The target is a YCII-related domain-containing protein.

Target sequence: MRFMMLMIPLGYESAPPDVQLDPERVAAMMRYNEALKDAGVLITLEGLHPPSMGARVSFAGGKPVVTDGPFAEAKEVLGGYWMIEVASRNEAIAWAKQCPASENEIIEIRQVQEMADFSEEVQQAAAGFSELPHAGRA

Starting minibinder sequence: MKNLKYKIMQLFKKMVLDKNGKYKDKESVEKAQEKVFEEYVPKKGYSPNDVLIILNVIADVYEEEDKKLYEDFKEVLGEWEDYYEELEKLR

Here is the predicted structure of the unmutated complex.
């Protein structure tokens, strides 16, 4: 079963592009990442720049509209993620509990959808897409 | 394959569970954790932090299945956490 652990640092919605990182906290996080790798459960991880460096494309009026960040009234924004392969949701939670996160950080745990999770009608409509390579891997 | 969790889990099952998959005793947990640390830290070169994290994950997975195993596991693991914390102070 694949899960994402979504890092949500409270206050990141208003973070400037050049946010300073605490070296001790970075070192602790790197040790956590090493444990995930050594355990054989880590698929990938990435950190994300703050919303002030991002954009949204919305379609509410029937056409695409671009809005630059930061986003008004946005809360609990994504700062990064892990993708892990584990035996159960309870194991995914157990891994998240070991993260050296601060009291102002939340890890949201979400199961990754697999083709078998969809109806047969949806699987037929998506026929051929499972043969496409994952474009995000260089 | 980097599957340290799987290897530790296999060793744990052999030493801590009986033929029927039932928890034996606290002494079995003590011996199993000692063997895990001896095998994977000095002999294989894994960091104590990696082993401690994996053992905490294993304990948490068992919490709902066997509260006594969980409690004994966490108590013994706490002694290893203290031991490695003291070693880090000597560096």
């Amino acid at each position: 079963m694949r899960f994402m652990m979504l890092m949500i640092p409270l206050g990141y919605e208003s973070a400037p592009p050049d946010v300073q990182l605490d070296p001790e906290r970075v070192a602790a996080m790197m040790r956590y990442n090493e444990a995930l790798k050594d355990a054989g459960v880590l698929i990938t991880l990435e950190g994300l720049h703050p919303p002030s460096m991002g954009a949204r494309v919305s379609f509410a009026g029937g056409k695409p509209v671009v809005t630059d960040g930061p986003f008004a009234e946005a809360k609990e924004v994504l700062g990064g993620y892990w993708m892990i392969e584990v035996a159960s949701r309870n194991e995914a939670i157990a891994w998240a509990k070991q993260c050296p996160a601060s009291e102002n950080e939340i890890i949201e745990i979400r199961q990754v959808q697999e083709m078998a999770d969809f109806s047969e009608e949806v699987q037929q409509a998506a026929a051929g897409f499972s043969e496409l390579p994952h474009a995000g891997r260089a | 394959m980097k599957n340290l969790k799987y290897k530790i889990m296999q060793l744990f099952k052999k030493m801590v569970l009986d033929k029927n998959g039932k928890y034996k005793d606290k002494e079995s947990v003590e011996k199993a954790q000692e063997k895990v640390f001896e095998e994977y830290v000095p002999k294989k070169g894994y960091s104590p932090n990696d082993v401690l994290i994996i053992l905490n994950v294993i304990a948490d997975v068992y919490e709902e299945e066997d509260k006594k195993l969980y409690e004994d596991f966490k108590e013994v693991l706490g002694e290893w956490e203290d031991y490695y914390e003291e070693l880090e102070k000597l560096r």

All structures here are computer models, and every effect on binding is predicted from them rather than measured.

Step 1 makes the binder mutation D60I, and the variant is predicted to bind more weakly than the starting design. D60, in helix 3, rests against target A94 and forms a salt bridge with target K97. Isoleucine has no charge to offer the lysine, which may explain the loss, although the variant cannot be placed reliably enough to read its contacts. The starting sequence remains the working design.

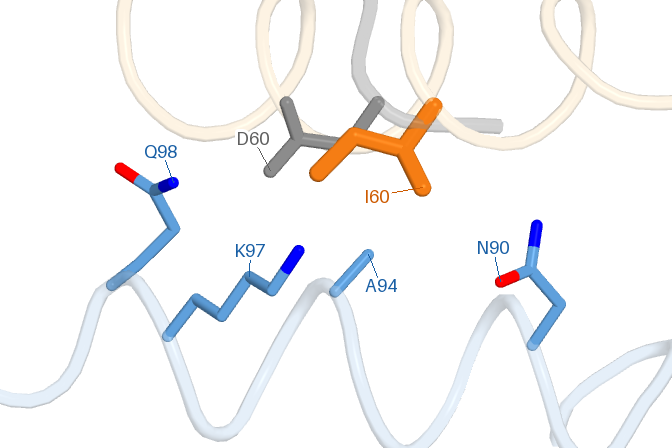
D60I near target N90, A94, K97 and Q98, with the old side chain in gray, the new one in orange and target residues in blue. Here and below, any dashes link polar atoms that lie close in one sampled model; only those that persist from model to model count as bonds in the text.

Step 2 combines I54Y and V57D in helix 3, and the computed effect on binding is strongly unfavorable. Binder I54 lies against target A39, and V57 against target A94 and W95. Again the model settles on no trustworthy arrangement for the variant. Burying a charge against these nonpolar residues is probably costly, and tyrosine may be too bulky for its site, but the two effects cannot be separated. Neither mutation is kept.

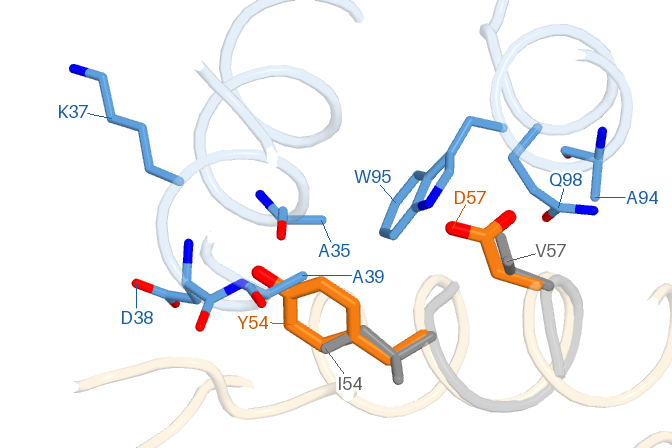
I54Y and V57D, overlaid on the earlier design's pose, near target A35, D38, A39, A94 and W95.

Step 3 builds D50S from the working design, and the variant is expected to be a much stronger binder. D50, in helix 3, touches target A35 but holds its negative charge close to two others, target E34 and D38. Serine keeps the A35 contact and hydrogen bonds to D38, while binder N49 gains a hydrogen bond to the backbone of target R31. Relief of charge repulsion is the likely reason for the gain. D50S is carried forward.

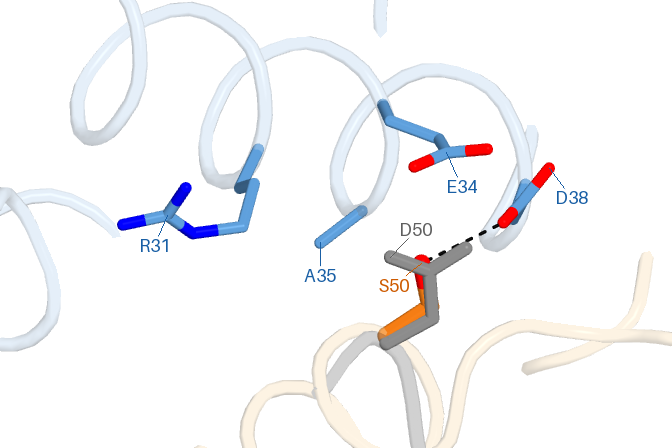
D50S beside target R31, E34, A35 and D38.

In step 4, the binder bearing M1G and K5Y outperforms the working design in the prediction. Position 1, in a loop, has no lasting contact with the target before or after. K5, in helix 1, touches target A39 and forms a salt bridge with target E91. Tyrosine trades that bridge for a hydrogen bond and extends its packing to target V41 and W95. The backbones of binder L4 and Y5 also gain hydrogen bonds to the backbone of target A39, though binder E64 loses one to target N90. An aromatic ring with a polar tip plausibly suits this partly nonpolar, partly acidic patch. Both mutations are kept, and this step alone cannot divide the credit.

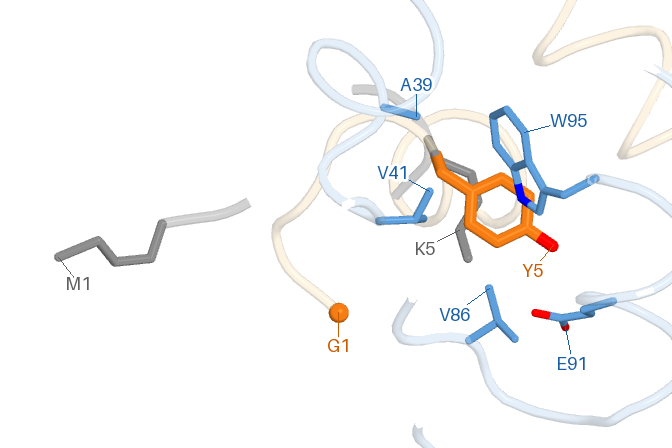
K5Y and M1G, with target A39, V41, V86, E91 and W95.

Step 5 pairs N56Y with D60N in helix 3, and by the calculation the pair appears to boost binding. Position 56 leans on target Q98 both before and after. In the current model, D60 touches target A94 without its earlier salt bridge. N60 hydrogen bonds to the A94 backbone and to Q98, and also lies against target K97. An amide can donate a hydrogen bond to a backbone carbonyl, which a charged carboxylate cannot, so this may contribute, as may the broader surface of Y56. Elsewhere, binder Y6 gains contact with target A87 and E91, and V57 with Q98, while binder I53 loses touch with target W95 and Q98. Both mutations join the working design.

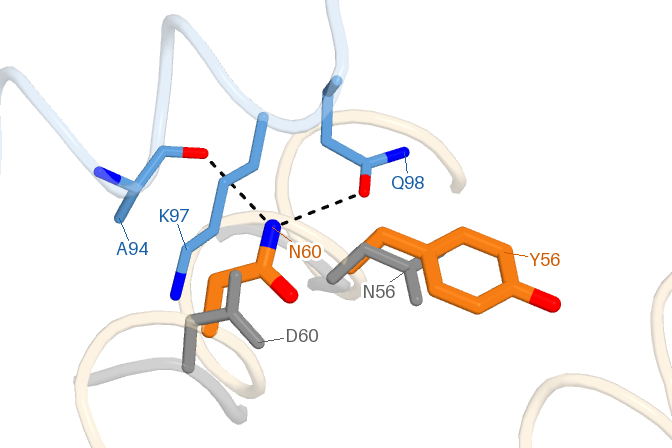
N56Y and D60N alongside target A94, K97 and Q98.

Step 6 sets I54V with V57P against the working design, and the variant is predicted to bind far more weakly. Binder I54 by now reaches target A39 and W95, whereas the shorter valine reaches only A39. P57 still meets target W95 and Q98 but loses A94. Proline also lacks the backbone NH that a helix needs, so it may distort helix 3. Several contacts from binder N3, L4 and Y6 disappear too. Both mutations are discarded.

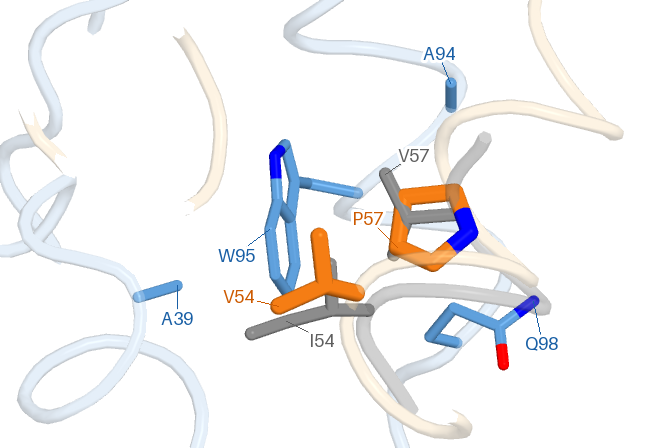
I54V and V57P facing target A39, A94, W95 and Q98.

Step 7 introduces N3Q and I54Q, and the modelled effect on binding is unfavorable. In the binder's opening loop, Q3 preserves the hydrogen bond that N3 makes to the backbone of target G40, but no longer touches target A39. Q54 contacts target A39 and W95 just as isoleucine does, and binder Y5 loses its hydrogen bond to target E91. A polar amide may be a poor match for the nonpolar neighbors of position 54, although neither mutation is tested alone. The working design is unchanged.

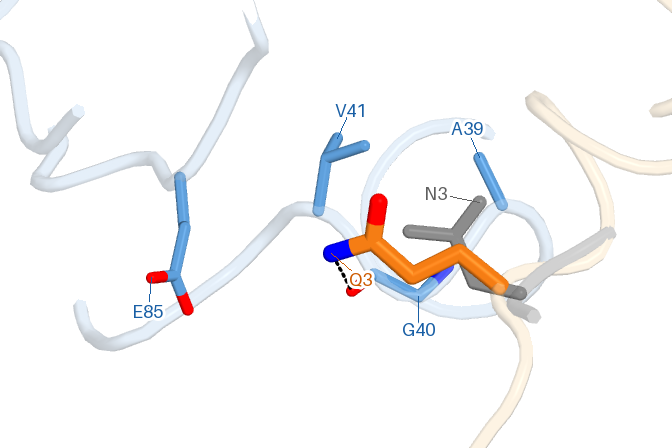
N3Q near target A39, G40, V41 and E85.

Step 8 builds a variant with S50R and V61F, both in helix 3, and it is expected to be a weaker binder than the working design. R50 replaces serine's hydrogen bond with salt bridges to target E34 and D38. F61 lies against target N90 and E91 but lacks the backbone hydrogen bond between V61 and N90. Binder E64 gains a salt bridge to target K97, while L4 loses contact with target D38, and Y6 with target A87. The larger side chains may unsettle helix 1. New salt bridges do not guarantee a better interface, and the pair is dropped.

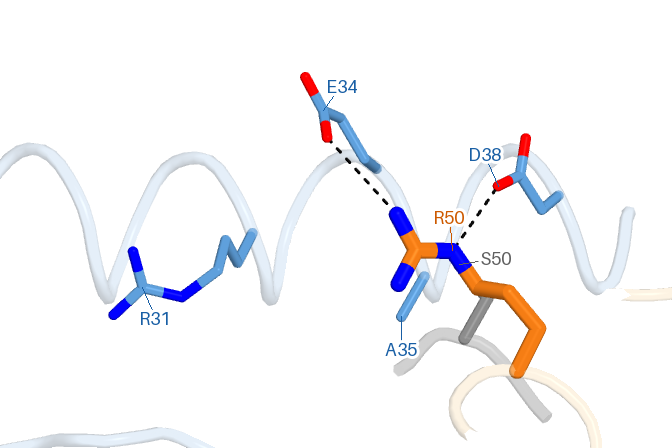
S50R with target R31, E34, A35 and D38.

In step 9, the binder bearing V57P and R91M falls far short of the working design in predicted binding. The binder's position 91, in its terminal loop, makes no persistent target contact with either residue. P57 touches target A94, W95 and Q98, as valine does, but the backbone hydrogen bond between binder V61 and target N90 is lost. The side-chain contacts explain little here. Taken with step 6, the result suggests that proline disturbs the helix itself. Neither mutation is retained.

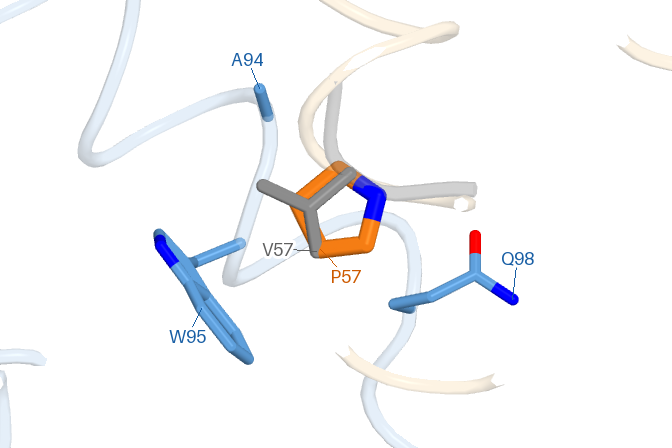
V57P against target A94, W95 and Q98.

Step 10 tries N3H, which appears neutral in the calculation. Histidine keeps the hydrogen bond to the backbone of target G40 and gives up the contact with target A39, so that contact seems dispensable. Q3 behaves the same way in step 7, which points to I54Q as the likelier cause of that loss. The working design keeps N3.

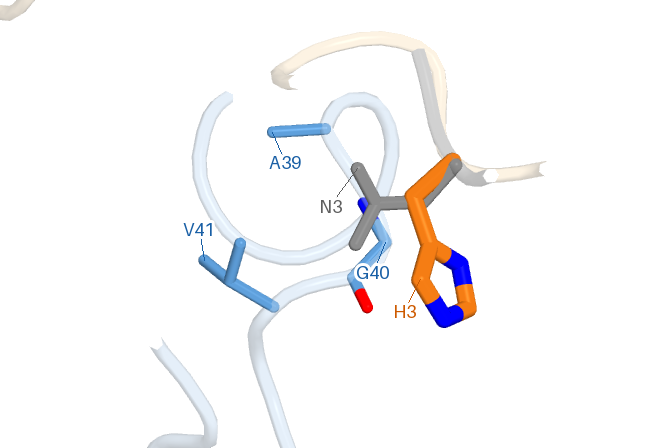
N3H next to target A39, G40 and V41.

Step 11 compares Y5K plus D72E with the working design, and the variant is predicted to bind less tightly. Position 72, in helix 4, has no stable contact with the target either way. K5 restores the salt bridge to target E91 but gives up target V41 and W95, and binder N3 and Y6 lose their hydrogen bonds to the target backbone. Because G1 is still present, this reversal supports tyrosine as the source of the gain in step 4. Y5 and D72 stay.

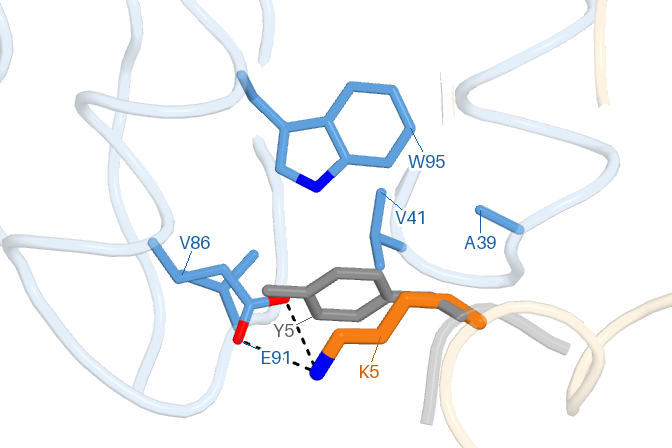
Y5K among target A39, V41, V86, E91 and W95.

Step 12 makes S47H, and its computed effect on binding is essentially nil. S47, in the loop before helix 3, only grazes target E34, and histidine finds no regular partner. The position probably lies too near the edge of the interface to matter much. S47 is retained.

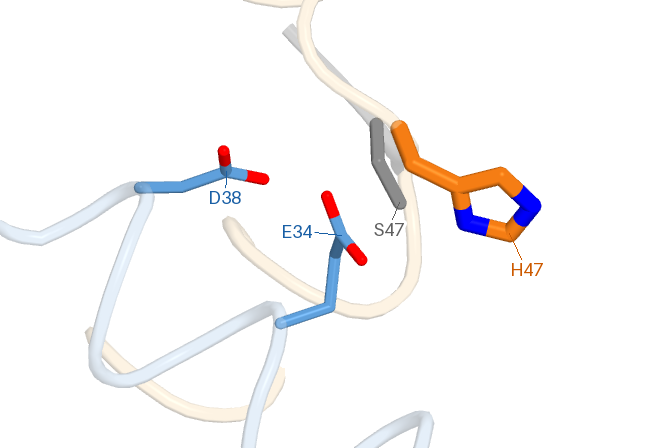
S47H near target E34 and D38.

Step 13 builds N3G and N60D into the working design, and the result is expected to be the weaker binder. G3 merely brushes target A39 and G40, without the hydrogen bond to the G40 backbone. D60 still rests against target A94 and K97 but loses the hydrogen bonds to A94 and target Q98, and no salt bridge forms in their place. Lost hydrogen bonding at either site could account for the result. Both asparagines stay.

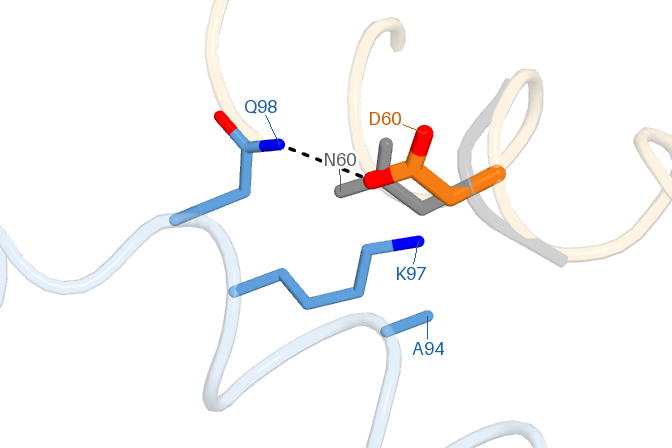
N60D beside target A94, K97 and Q98.

In step 14, the binder bearing S50I is predicted to perform about like the working design. Isoleucine lies against target E34, A35 and D38 but cannot make serine's hydrogen bond to D38. Its extra packing may compensate, but the simpler inference is that step 3 gains mainly by removing a negative charge. The working design keeps S50.

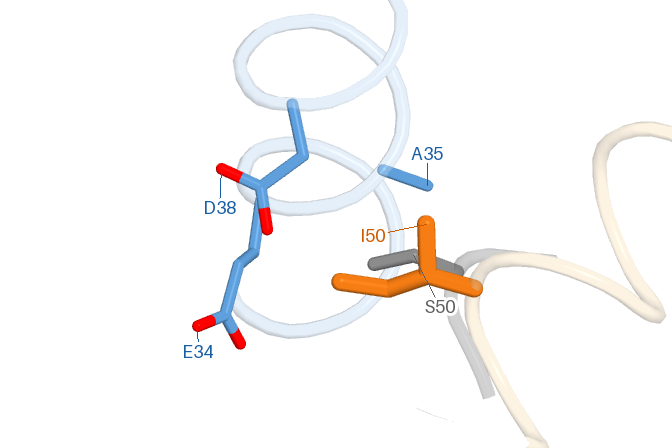
S50I facing target E34, A35 and D38.

Step 15 tests N49H in helix 3, and in the model it appears neutral. Both side chains rest against target R31, so histidine seems to do the same job as asparagine. Binder Y6 loses its packing against target E91 at no evident cost. N49 remains.

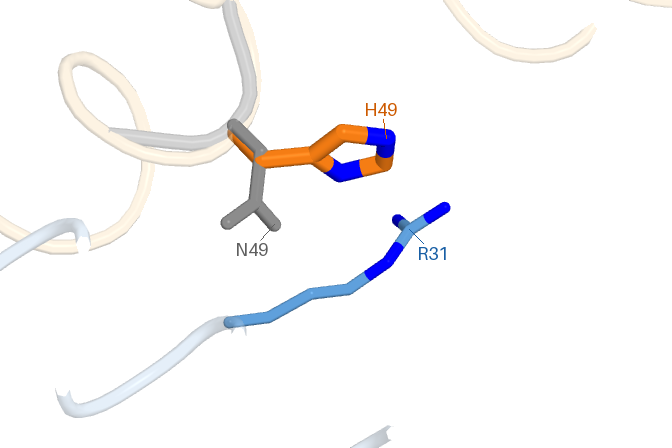
N49H with target R31.

Step 16 combines I53D and Y56T in helix 3, and interaction with the target is predicted to be strongly disfavored. Position 53 still touches target A35, and position 56 still touches target Q98, so their partners alone do not explain the drop. Aspartate may pay for bringing a charge against alanine and near the acidic target residues E34 and D38, while threonine offers less surface than tyrosine. Binder N3, L4 and Y6 also lose contacts. Neither mutation is kept.

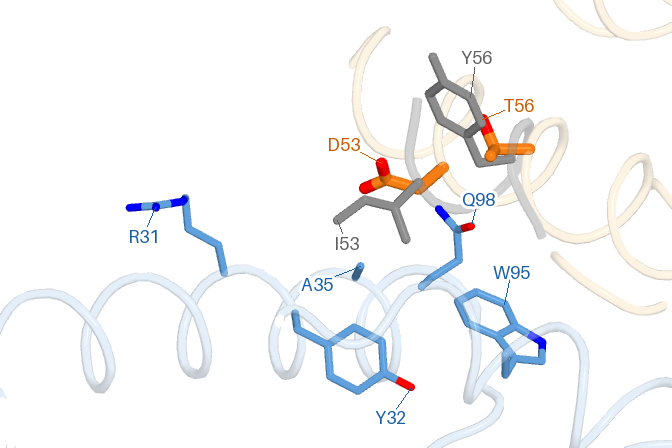
I53D and Y56T with target R31, Y32, A35, W95 and Q98.

The best design overall is the one reached in step 5. It carries M1G, K5Y, D50S, N56Y and D60N, has a confidently modelled interface, and is predicted to bind far better than the start.

Final sequence: GKNLYYKIMQLFKKMVLDKNGKYKDKESVEKAQEKVFEEYVPKKGYSPNSVLIILYVIANVYEEEDKKLYEDFKEVLGEWEDYYEELEKLR

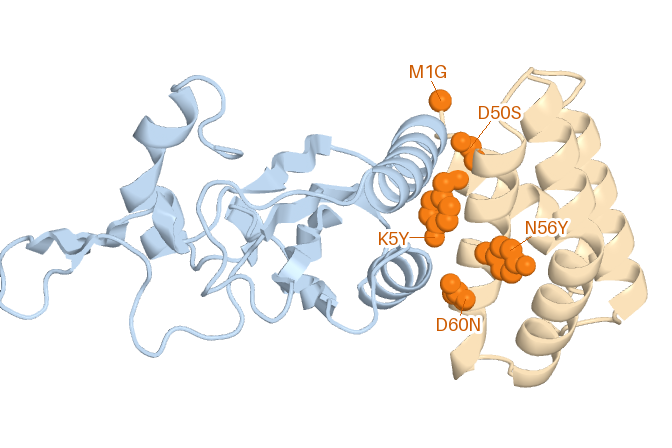
The final complex, with the target in pale blue, the binder in pale orange and side chains that differ from the start as orange spheres.

For this target, the predictions favor an interface carried by the binder's N-terminal segment and helix 3. In the first, they favor tyrosine at position 5, reaching target V41 and W95 while hydrogen bonding to E91. Around it, the backbones of binder L4 and Y5 bond to target A39, Y6 bonds to target A87 and E91, and asparagine or histidine at position 3 bonds to target G40.

Along helix 3, they favor an uncharged residue at position 50, where serine and isoleucine serve about equally. With less certainty, since the evidence comes largely from paired mutations, they favor branched nonpolar side chains at 53, 54 and 57 against target A35, A39, A94 and W95, tyrosine at 56 beside target Q98, and a hydrogen-bonding asparagine at 60. Positions 47 and 49 tolerate histidine without benefit.

The predictions argue most clearly against a negative charge at 50 and proline at 57, and also against isoleucine at 60. The paired mutations further suggest avoiding aspartate at 53 or 57, changes of size or polarity at 54, and bulky residues at 50 and 61 together.